The target is trafficking protein particle complex subunit 6B from the diatom Phaeodactylum tricornutum, possibly a single domain of it. The site is mostly helical, with exposed hydrophobic side chains bordered by polar and charged ones. The binder is an 83-residue minibinder that presents strands, a loop and a helix to this surface.

Target sequence: METSTSTGADSHVSEQIFEFLVTELTHYSRAHCAPASDSQRDEEEALAMASEMVQAKVERMGYSVGYRITERLALNKTWNVAPNQDTAVAVASQQLEAVKFLCKDVWLELFAKQIDKLQTNHRGVFVLKDLSLKWMLRFPVGAEDSRIMAQQLLSYPCGIIRGCLSNLGIPAVVSCDFLADGQSMAACSFNIKVK

Starting binder sequence: SDERLIELDIDDREDYLEQLAYLAEKLEARGATATSESDDDGNSATTTFKFYNPDGSVRLQVIISYVKDGDEISATILVRRLR

Computed backbone of the complex, before any changes:
């Protein structure tokens, strides 16, 4: 049974413009945070600091979206938690349910798909894998500046994850890596460590 | 979802205008038509970019807004699908 296929094209148009705007704002941030090309002697350090500034700006934008969209999507949601909520088992169960909600409902709303693989040590560490993140397909393989830009743009989904979990009462640190070794930047891993 | 929100990272009104000009160029190159409204005291502004269906109706809006309330400054982009 296929639902909403007749209206799915309209959702994709809105998603395409949203992706375009985030990408252009990343470009703008890169230009704004570029290091001076004059007398700086440690160019590698300056470029790394500039990239960190871009990533922070992009991550903050994602955080705001993740927090607000989770607030809307989690309304009236019934959580499946352990009966005794005062134990470490109950806390771990709540965290896992929140991450599952992120992997399914939040990701679907923002990226039109679910996370492909969820791995956890059940002690506050989660690894989320998205093997075909469409936002990254536009980046050519092998260009170093394209890889840097793609890494900076990945700070946006990282922010979304942090914002989502923050809304659910789970402060966390989030980082990301590419899974493909120079073949495709569309395969991504997001590493979550609950504080 | 019919609406999507982006919160802009701006320092002041001049920064907003620079980001707006940059985004306007990109949106208009993509086929959007722009209209603007602003408050006479400079505390608010809205610029709406519209994309049209072939029949002339509005398909999509990108609404970029600035609000200053005392010392608090905020700027947002709202992407709204109309049909």
């Amino acid at each position: 049974m296929e639902t909403s296929t007749s209206t799915g094209a309209d959702s994709h148009v809105s998603e395409q413009i949203f992706e375009f705007l985030v990408t252009e704002l990343t470009h703008y941030s890169r230009a704004h945070c570029a290091p001076a090309s004059d007398s700086q002697r440690d160019e590698e350090e300056a470029l790394a600091m500039a990239s960190e500034m871009v990533q922070a700006k992009v991550e903050r934008m994602g955080y705001s979206v993740g927090y607000r969209i989770t607030e809307r999507l989690a309304l009236n949601k019934t959580w499946n938690v352990a009966p005794n909520q005062d134990t470490a088992v109950a806390v771990a169960s709540q965290q896992l349910e929140a991450v599952k909600f992120l992997c399914k409902d939040v990701w679907l709303e923002l990226f039109a798909k679910q996370i492909d693989k969820l791995q956890t040590n059940h002690r506050g560490v989660f690894v989320l894998k998205d093997l075909s993140l469409k936002w990254m397909l536009r980046f050519p393989v092998g260009a170093e500046d394209s890889r840097i830009m793609a890494q900076q743009l990945l700070s946006y989904p990282c922010g979304i994850i942090r914002g989502c979990l923050s809304n659910l009462g789970i402060p966390a640190v989030v980082s990301c890596d590419f899974l493909a070794d120079g073949q495709s930047m569309a395969a991504c891993s997001f590493n979550i460590k609950v504080k | 979802s019919d609406e999507r929100l982006i919160e802009l990272d701006i320092d002041d009104r001049e920064d907003y205008l620079e980001q707006l000009a940059y985004l306007a160029e990109k949106l208009e190159a993509r086929g959007a038509t722009a209209t603007s409204e602003s408050d006479d005291d400079g505390n608010s502004a809205t610029t709406t970019f519209k994309f049209y269906n072939p029949d002339g109706s509005v398909r999509l809006q990108v609404i970029i807004s600035y609000v200053k309330d005392g010392d608090e400054i905020s700027a947002t982009i709202l992407v709204r699908r109309l049909r």

Nothing here has been measured: the structures and binding outcomes are all predictions. Each step mutates the binder's running best, initially the starting design, and is compared with it.

## Step 1: positions 5 and 26

The mutations are L to K at position 5 and K to I at position 26. Binder L5, on the first strand, grazes target F18, V65 and R68, while K26, on the first helix, lies against target F20 and E24.

The predicted effect is strongly negative, and both are dropped. No reliable bound arrangement emerges. Adding positive charge near target R68 or removing it near E24 could each be responsible.

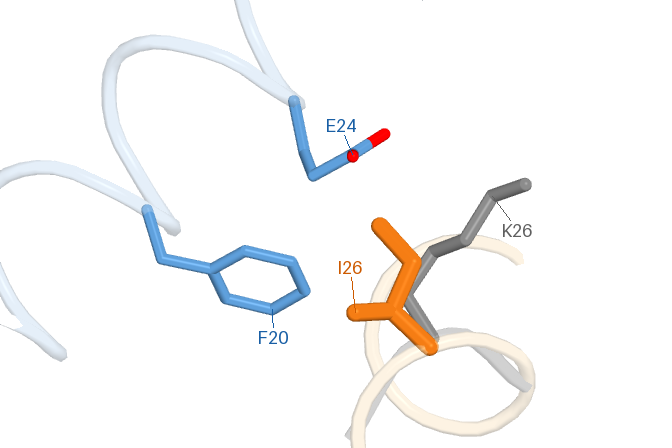
K to I at position 26, overlaid on the earlier pose beside target F20 and E24, with the old side chain gray, the new one orange and target residues blue. These views use one predicted model apiece and draw its polar contacts as dashes; a bond that most other predictions lack is treated as absent in the text.

## Step 2: positions 7 and 19

This step pairs E to D at position 7 with Q to D at position 19. Binder E7 hydrogen-bonds to target S64 and forms a salt bridge with R68; Q19 rests on target Y28.

Predicted affinity is much lower, so neither stays. D7 keeps both polar interactions, whereas D19 hardly reaches target Y28. That makes position 19 a suspect, though the mutations are not separated.

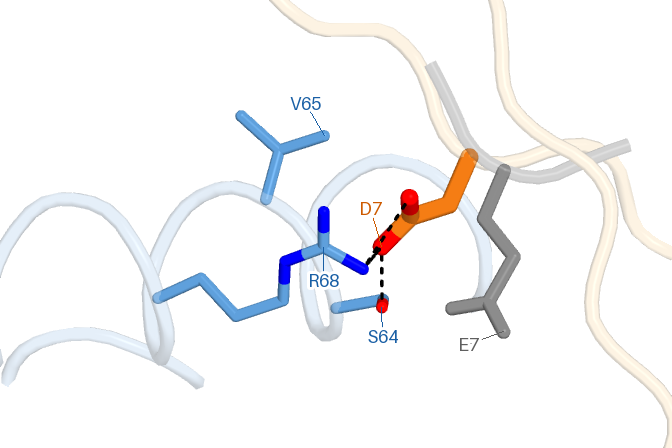
E to D at position 7, with target S64, V65 and R68.

## Step 3: position 27

L to I at position 27 reshapes a helix residue that sits against target L21.

Predicted affinity is essentially unchanged, and the running best keeps leucine. Isoleucine makes the same contact, suggesting that either aliphatic shape suits this spot.

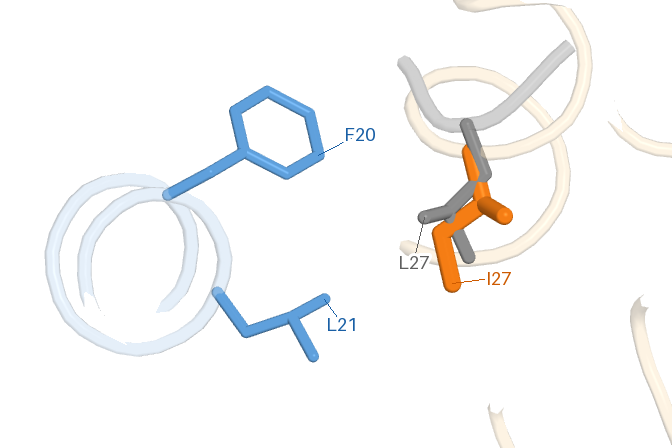
L to I at position 27, with target F20 and L21.

## Step 4: position 19

Q to F at position 19 puts an aromatic ring in place of the glutamine resting on target Y28.

The mutation is predicted to impair binding and is set aside. F19 reaches target L25 as well as Y28, but binder I6 and L27 lose target L21, and binder L23 loses L25. Despite some new contacts elsewhere, the ring seems to disturb its neighbours' packing.

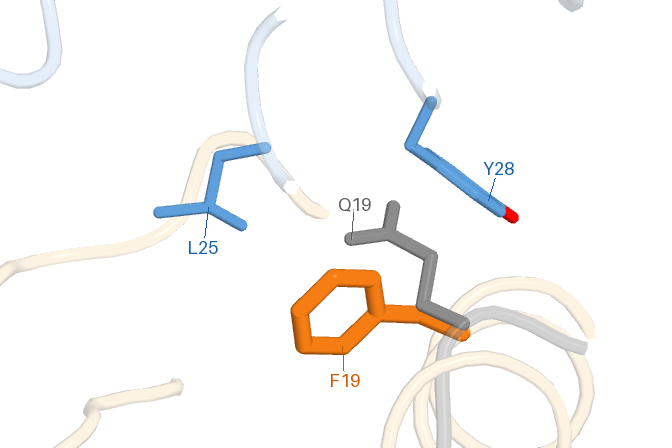
Q to F at position 19, with target L25 and Y28.

## Step 5: positions 18 and 27

Two helix residues change: E to P at position 18 and L to F at position 27. Binder E18 only brushes target Y28, and L27 contacts target L21.

The predicted effect is large and negative; both are discarded. F27 touches target F20 as well as L21, and P18 still brushes Y28, so the contacts do not explain the loss. Proline may destabilize the helix, or the ring may be too bulky.

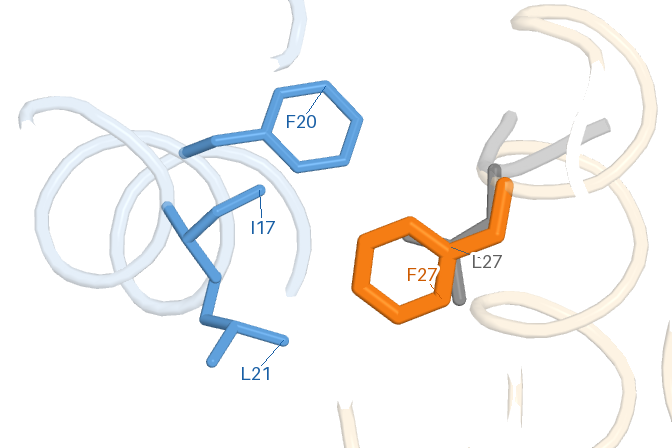
L to F at position 27, with target I17, F20 and L21.

## Step 6: position 22

Next is Y to N at position 22. This helix tyrosine lies against target E24 and Y28 and hydrogen-bonds to E24.

Predicted affinity is far lower, and tyrosine stays. The variant has no dependable docked structure. Asparagine can form hydrogen bonds but probably cannot replace the ring's broad packing surface.

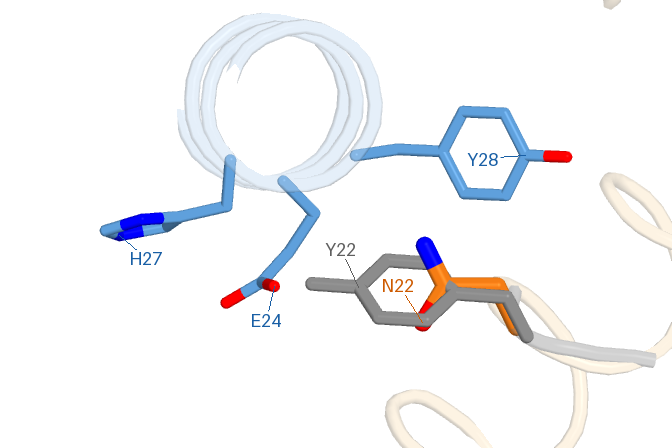
Y to N at position 22, overlaid on the earlier pose with target E24, H27 and Y28.

## Step 7: position 18

E to S at position 18 shortens and neutralizes a side chain that makes only glancing contact with target Y28.

This is predicted to improve binding, and S18 enters the running best. The serine hydrogen-bonds to target Y28, and binder D15 now does too. These bonds may contribute, as may the removal of glutamate's negative charge.

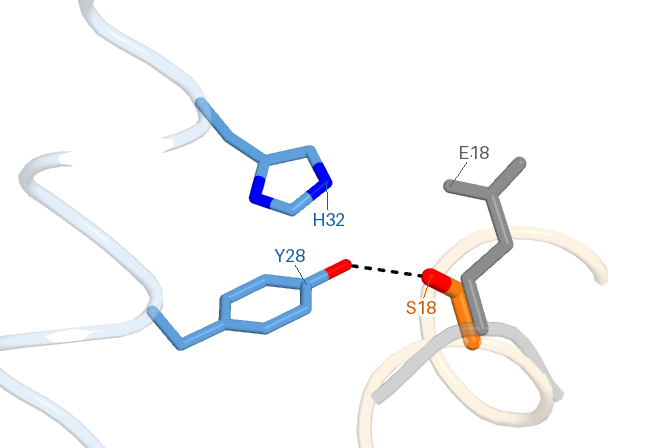
E to S at position 18, with target Y28 and H32.

## Step 8: position 6

I to L at position 6 alters a first-strand residue nestled against target F18 and L21.

The predicted effect is neutral, so isoleucine remains. Leucine keeps target F18 and trades L21 for M61, apparently an even exchange of hydrophobic partners.

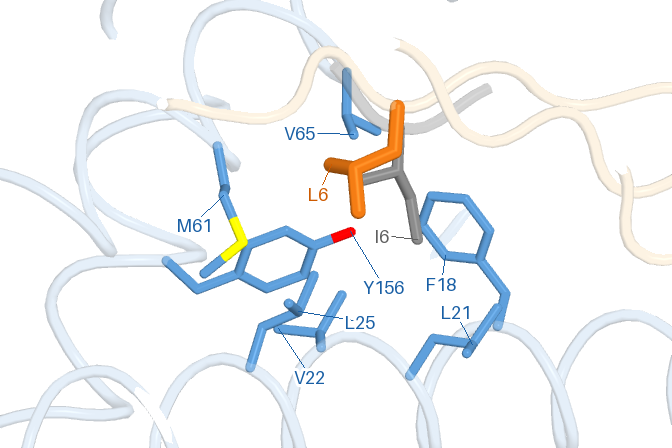
I to L at position 6, with target residues including F18, L21 and M61.

## Step 9: position 22

Y to R at position 22 replaces the ring that contacts target E24 and Y28 with a long, positive side chain.

The mutation is predicted to impair binding severely and is dropped. No trustworthy complex is obtained. Arginine could in principle pair with target E24, but its failure alongside asparagine suggests that the ring matters more.

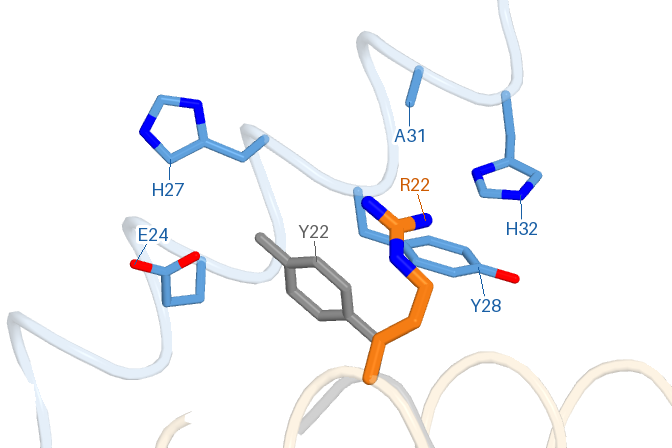
Y to R at position 22, overlaid on the earlier pose with target residues including E24 and Y28.

## Step 10: positions 18 and 30

S to R at position 18 comes with R to I at position 30. Binder S18 hydrogen-bonds to target Y28, and R30 leans on target F20.

Predicted affinity holds about level, and neither is adopted. I30 keeps the contact with target F20, and binder L27 and V62 gain hydrophobic contacts, but both hydrogen bonds to target Y28 disappear. Either gains offset losses or those bonds matter little.

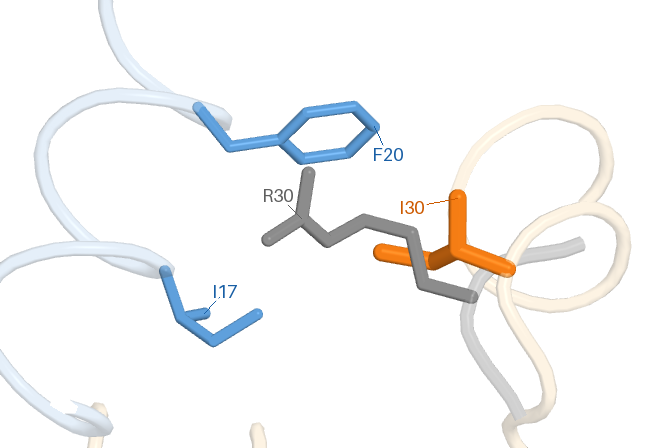
R to I at position 30, with target I17 and F20.

## Step 11: position 79

V to I at position 79 adds a carbon to a fifth-strand residue that touches target S14 and I17.

The predicted effect is positive, and I79 is carried forward. It keeps both contacts and also reaches target F18 and L21. The longer side chain likely fills spare room against this hydrophobic patch.

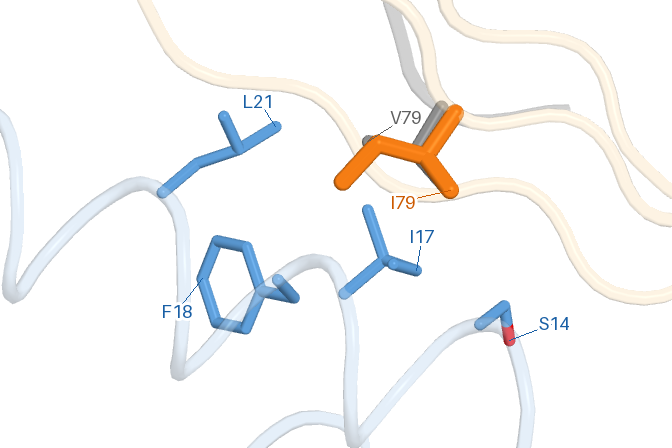
V to I at position 79, with target S14, I17, F18 and L21.

## Step 12: position 74

S to D at position 74 charges a fifth-strand residue that has no consistent contact with the target.

There is little change in predicted affinity, so serine stays. D74 forms a salt bridge with target R68, while binder R81 loses contact with target D10. An exposed ion pair may barely repay the cost of displacing water.

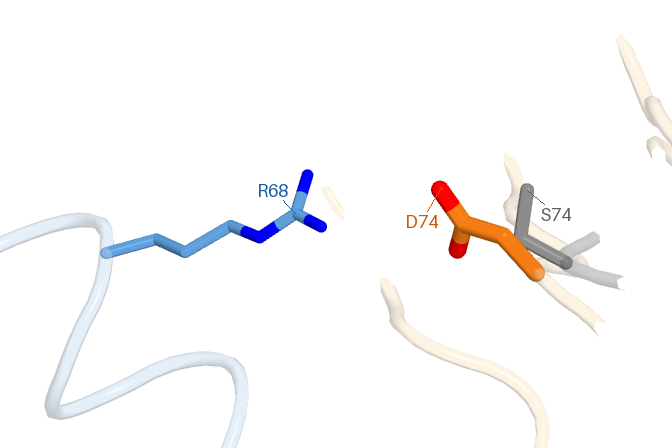
S to D at position 74, with target R68.

## Step 13: positions 4 and 22

Here R to A at position 4 accompanies Y to R at position 22. Binder R4 lies across target S14, E15 and F18 and hydrogen-bonds to the backbone of E109 and L110. Binder Y22 engages target E24 and Y28.

Predicted affinity is sharply lower, and both are rejected. A4 makes no lasting contact, and R22 retains only target Y28. Since R22 alone was already very damaging in the predictions, the cost of alanine is unknown.

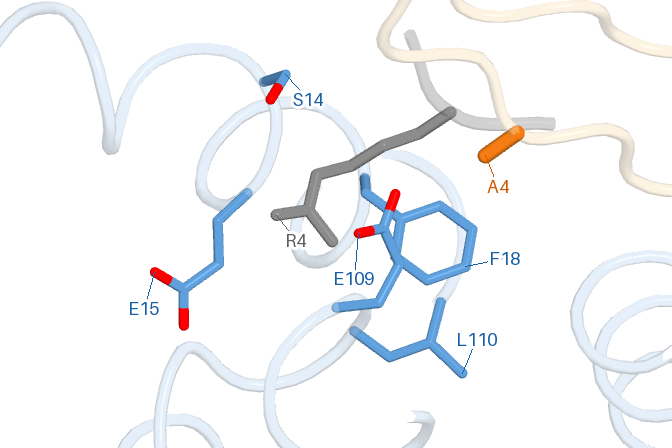
R to A at position 4, with target S14, E15, F18, E109 and L110.

## Step 14: position 30

R to N at position 30 shortens the helix residue leaning on target F20.

The predicted effect is negligible, and arginine is retained. Asparagine scarcely meets target F20, which suggests that this contact contributes little.

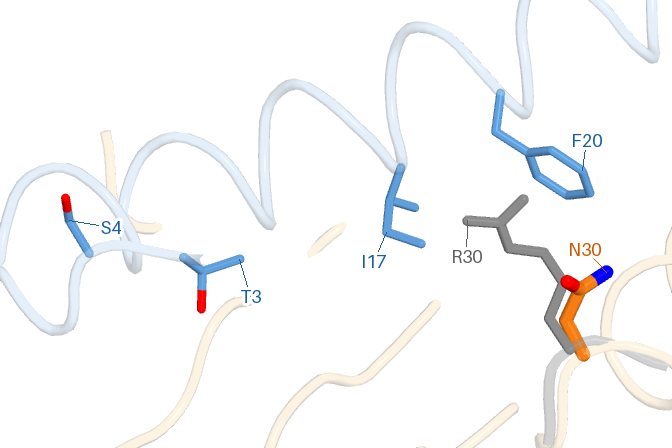
R to N at position 30, with target residues including I17 and F20.

## Step 15: positions 3 and 79

The mutations are E to R at position 3 and I to V at position 79. Binder E3 has no stable target contact, while I79 spans target S14, I17, F18 and L21.

Together they are predicted to impair binding, so the running best stands. R3 also finds no partner, and V79 keeps only target I17. Given step 11, lost packing is the likely cause, though the charge reversal may contribute.

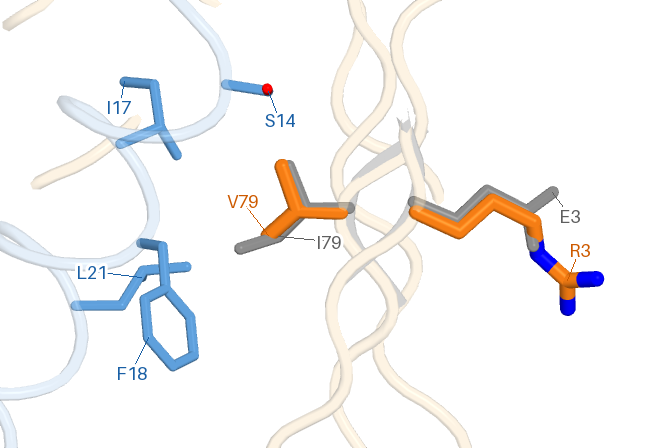
I to V at position 79 and E to R at position 3, with target S14, I17, F18 and L21.

## Step 16: position 22

Y to F at position 22 removes the hydroxyl from the tyrosine that hydrogen-bonds to target E24 and lies against Y28.

Predicted affinity is about the same, and tyrosine stays. Phenylalanine loses the hydrogen bond but still contacts both target residues. Together with the asparagine and arginine results, this points to the aromatic ring as the essential feature.

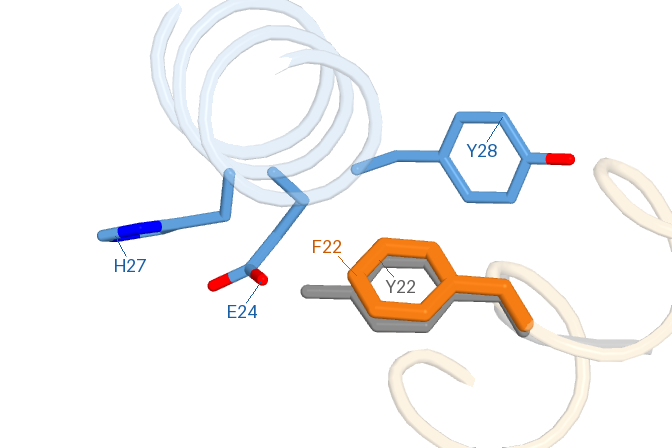
Y to F at position 22, with target E24, H27 and Y28.

## Step 17: position 9

D to P at position 9 changes a loop residue that forms salt bridges with target K57 and R60 and touches M61.

The predicted effect is negative, and aspartate is kept. Proline contacts all three but cannot form salt bridges, and several first-strand contacts shift. This basic patch probably prefers an acid, although proline may also distort the loop.

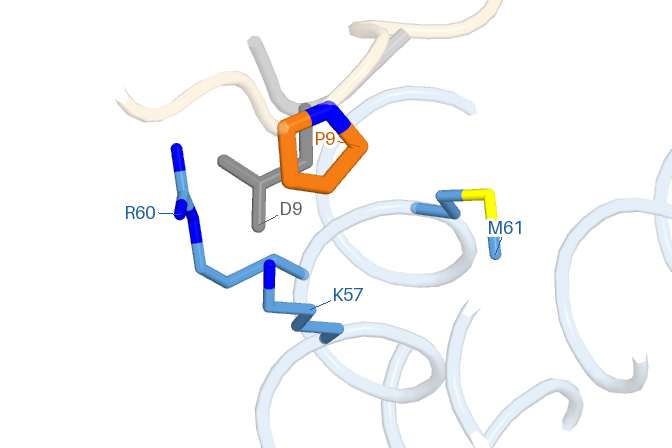
D to P at position 9, with target K57, R60 and M61.

## Step 18: positions 4 and 7

R to K at position 4 is combined with E to V at position 7. Binder R4 contacts target S14, E15 and F18 and the backbone of E109 and L110. Binder E7 rests on target S64 and R68, forming a salt bridge with the latter.

Predicted affinity is higher, and both join the running best. K4 touches only target F18, while V7 lies against target S64, V65 and R68. Valine's hydrophobic surface and preference for strands may outweigh the lost polar bonds, but neither mutation can be credited separately.

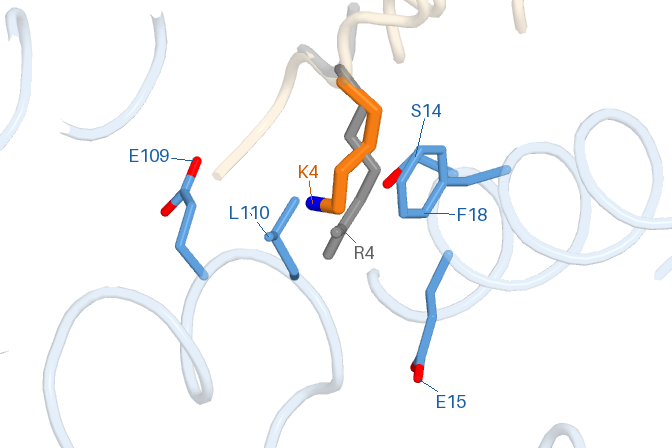
R to K at position 4, with target S14, E15, F18, E109 and L110.

## What this target wants

The overall best design carries K4, V7, S18 and I79. Its predicted affinity is much higher than the starting design's, and its interface is modelled with confidence.

Final binder sequence: SDEKLIVLDIDDREDYLSQLAYLAEKLEARGATATSESDDDGNSATTTFKFYNPDGSVRLQVIISYVKDGDEISATILIRRLR

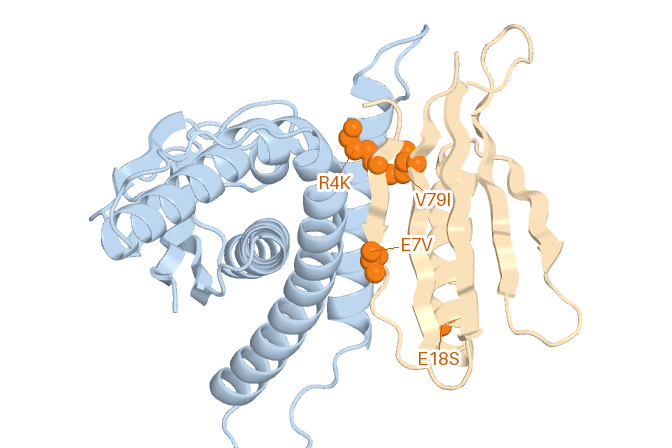
The final complex, with the target pale blue, the binder pale orange and side chains that differ from the start as orange spheres.

The predictions favor close aliphatic packing on target I17, F18, L21 and L25, supplied by binder positions 6, 8, 23, 27, 60, 77 and 79. Isoleucine is preferred to valine at 79, while leucine and isoleucine both serve at 6 and 27.

Around that core, they favor an aromatic ring at binder position 22 against target E24 and Y28, serine over glutamate at 18, and aspartate at 9 facing target K57 and R60. Lysine at 4 and valine at 7 are favored as a pair. Position 30 appears tolerant, and a salt bridge from 74 adds no evident benefit.

The predictions argue against asparagine or arginine at 22, phenylalanine at 19 and proline at 9. Lysine at 5 with isoleucine at 26, aspartates at 7 and 19, and proline at 18 with phenylalanine at 27 are also best avoided, though that evidence applies only to the pairs.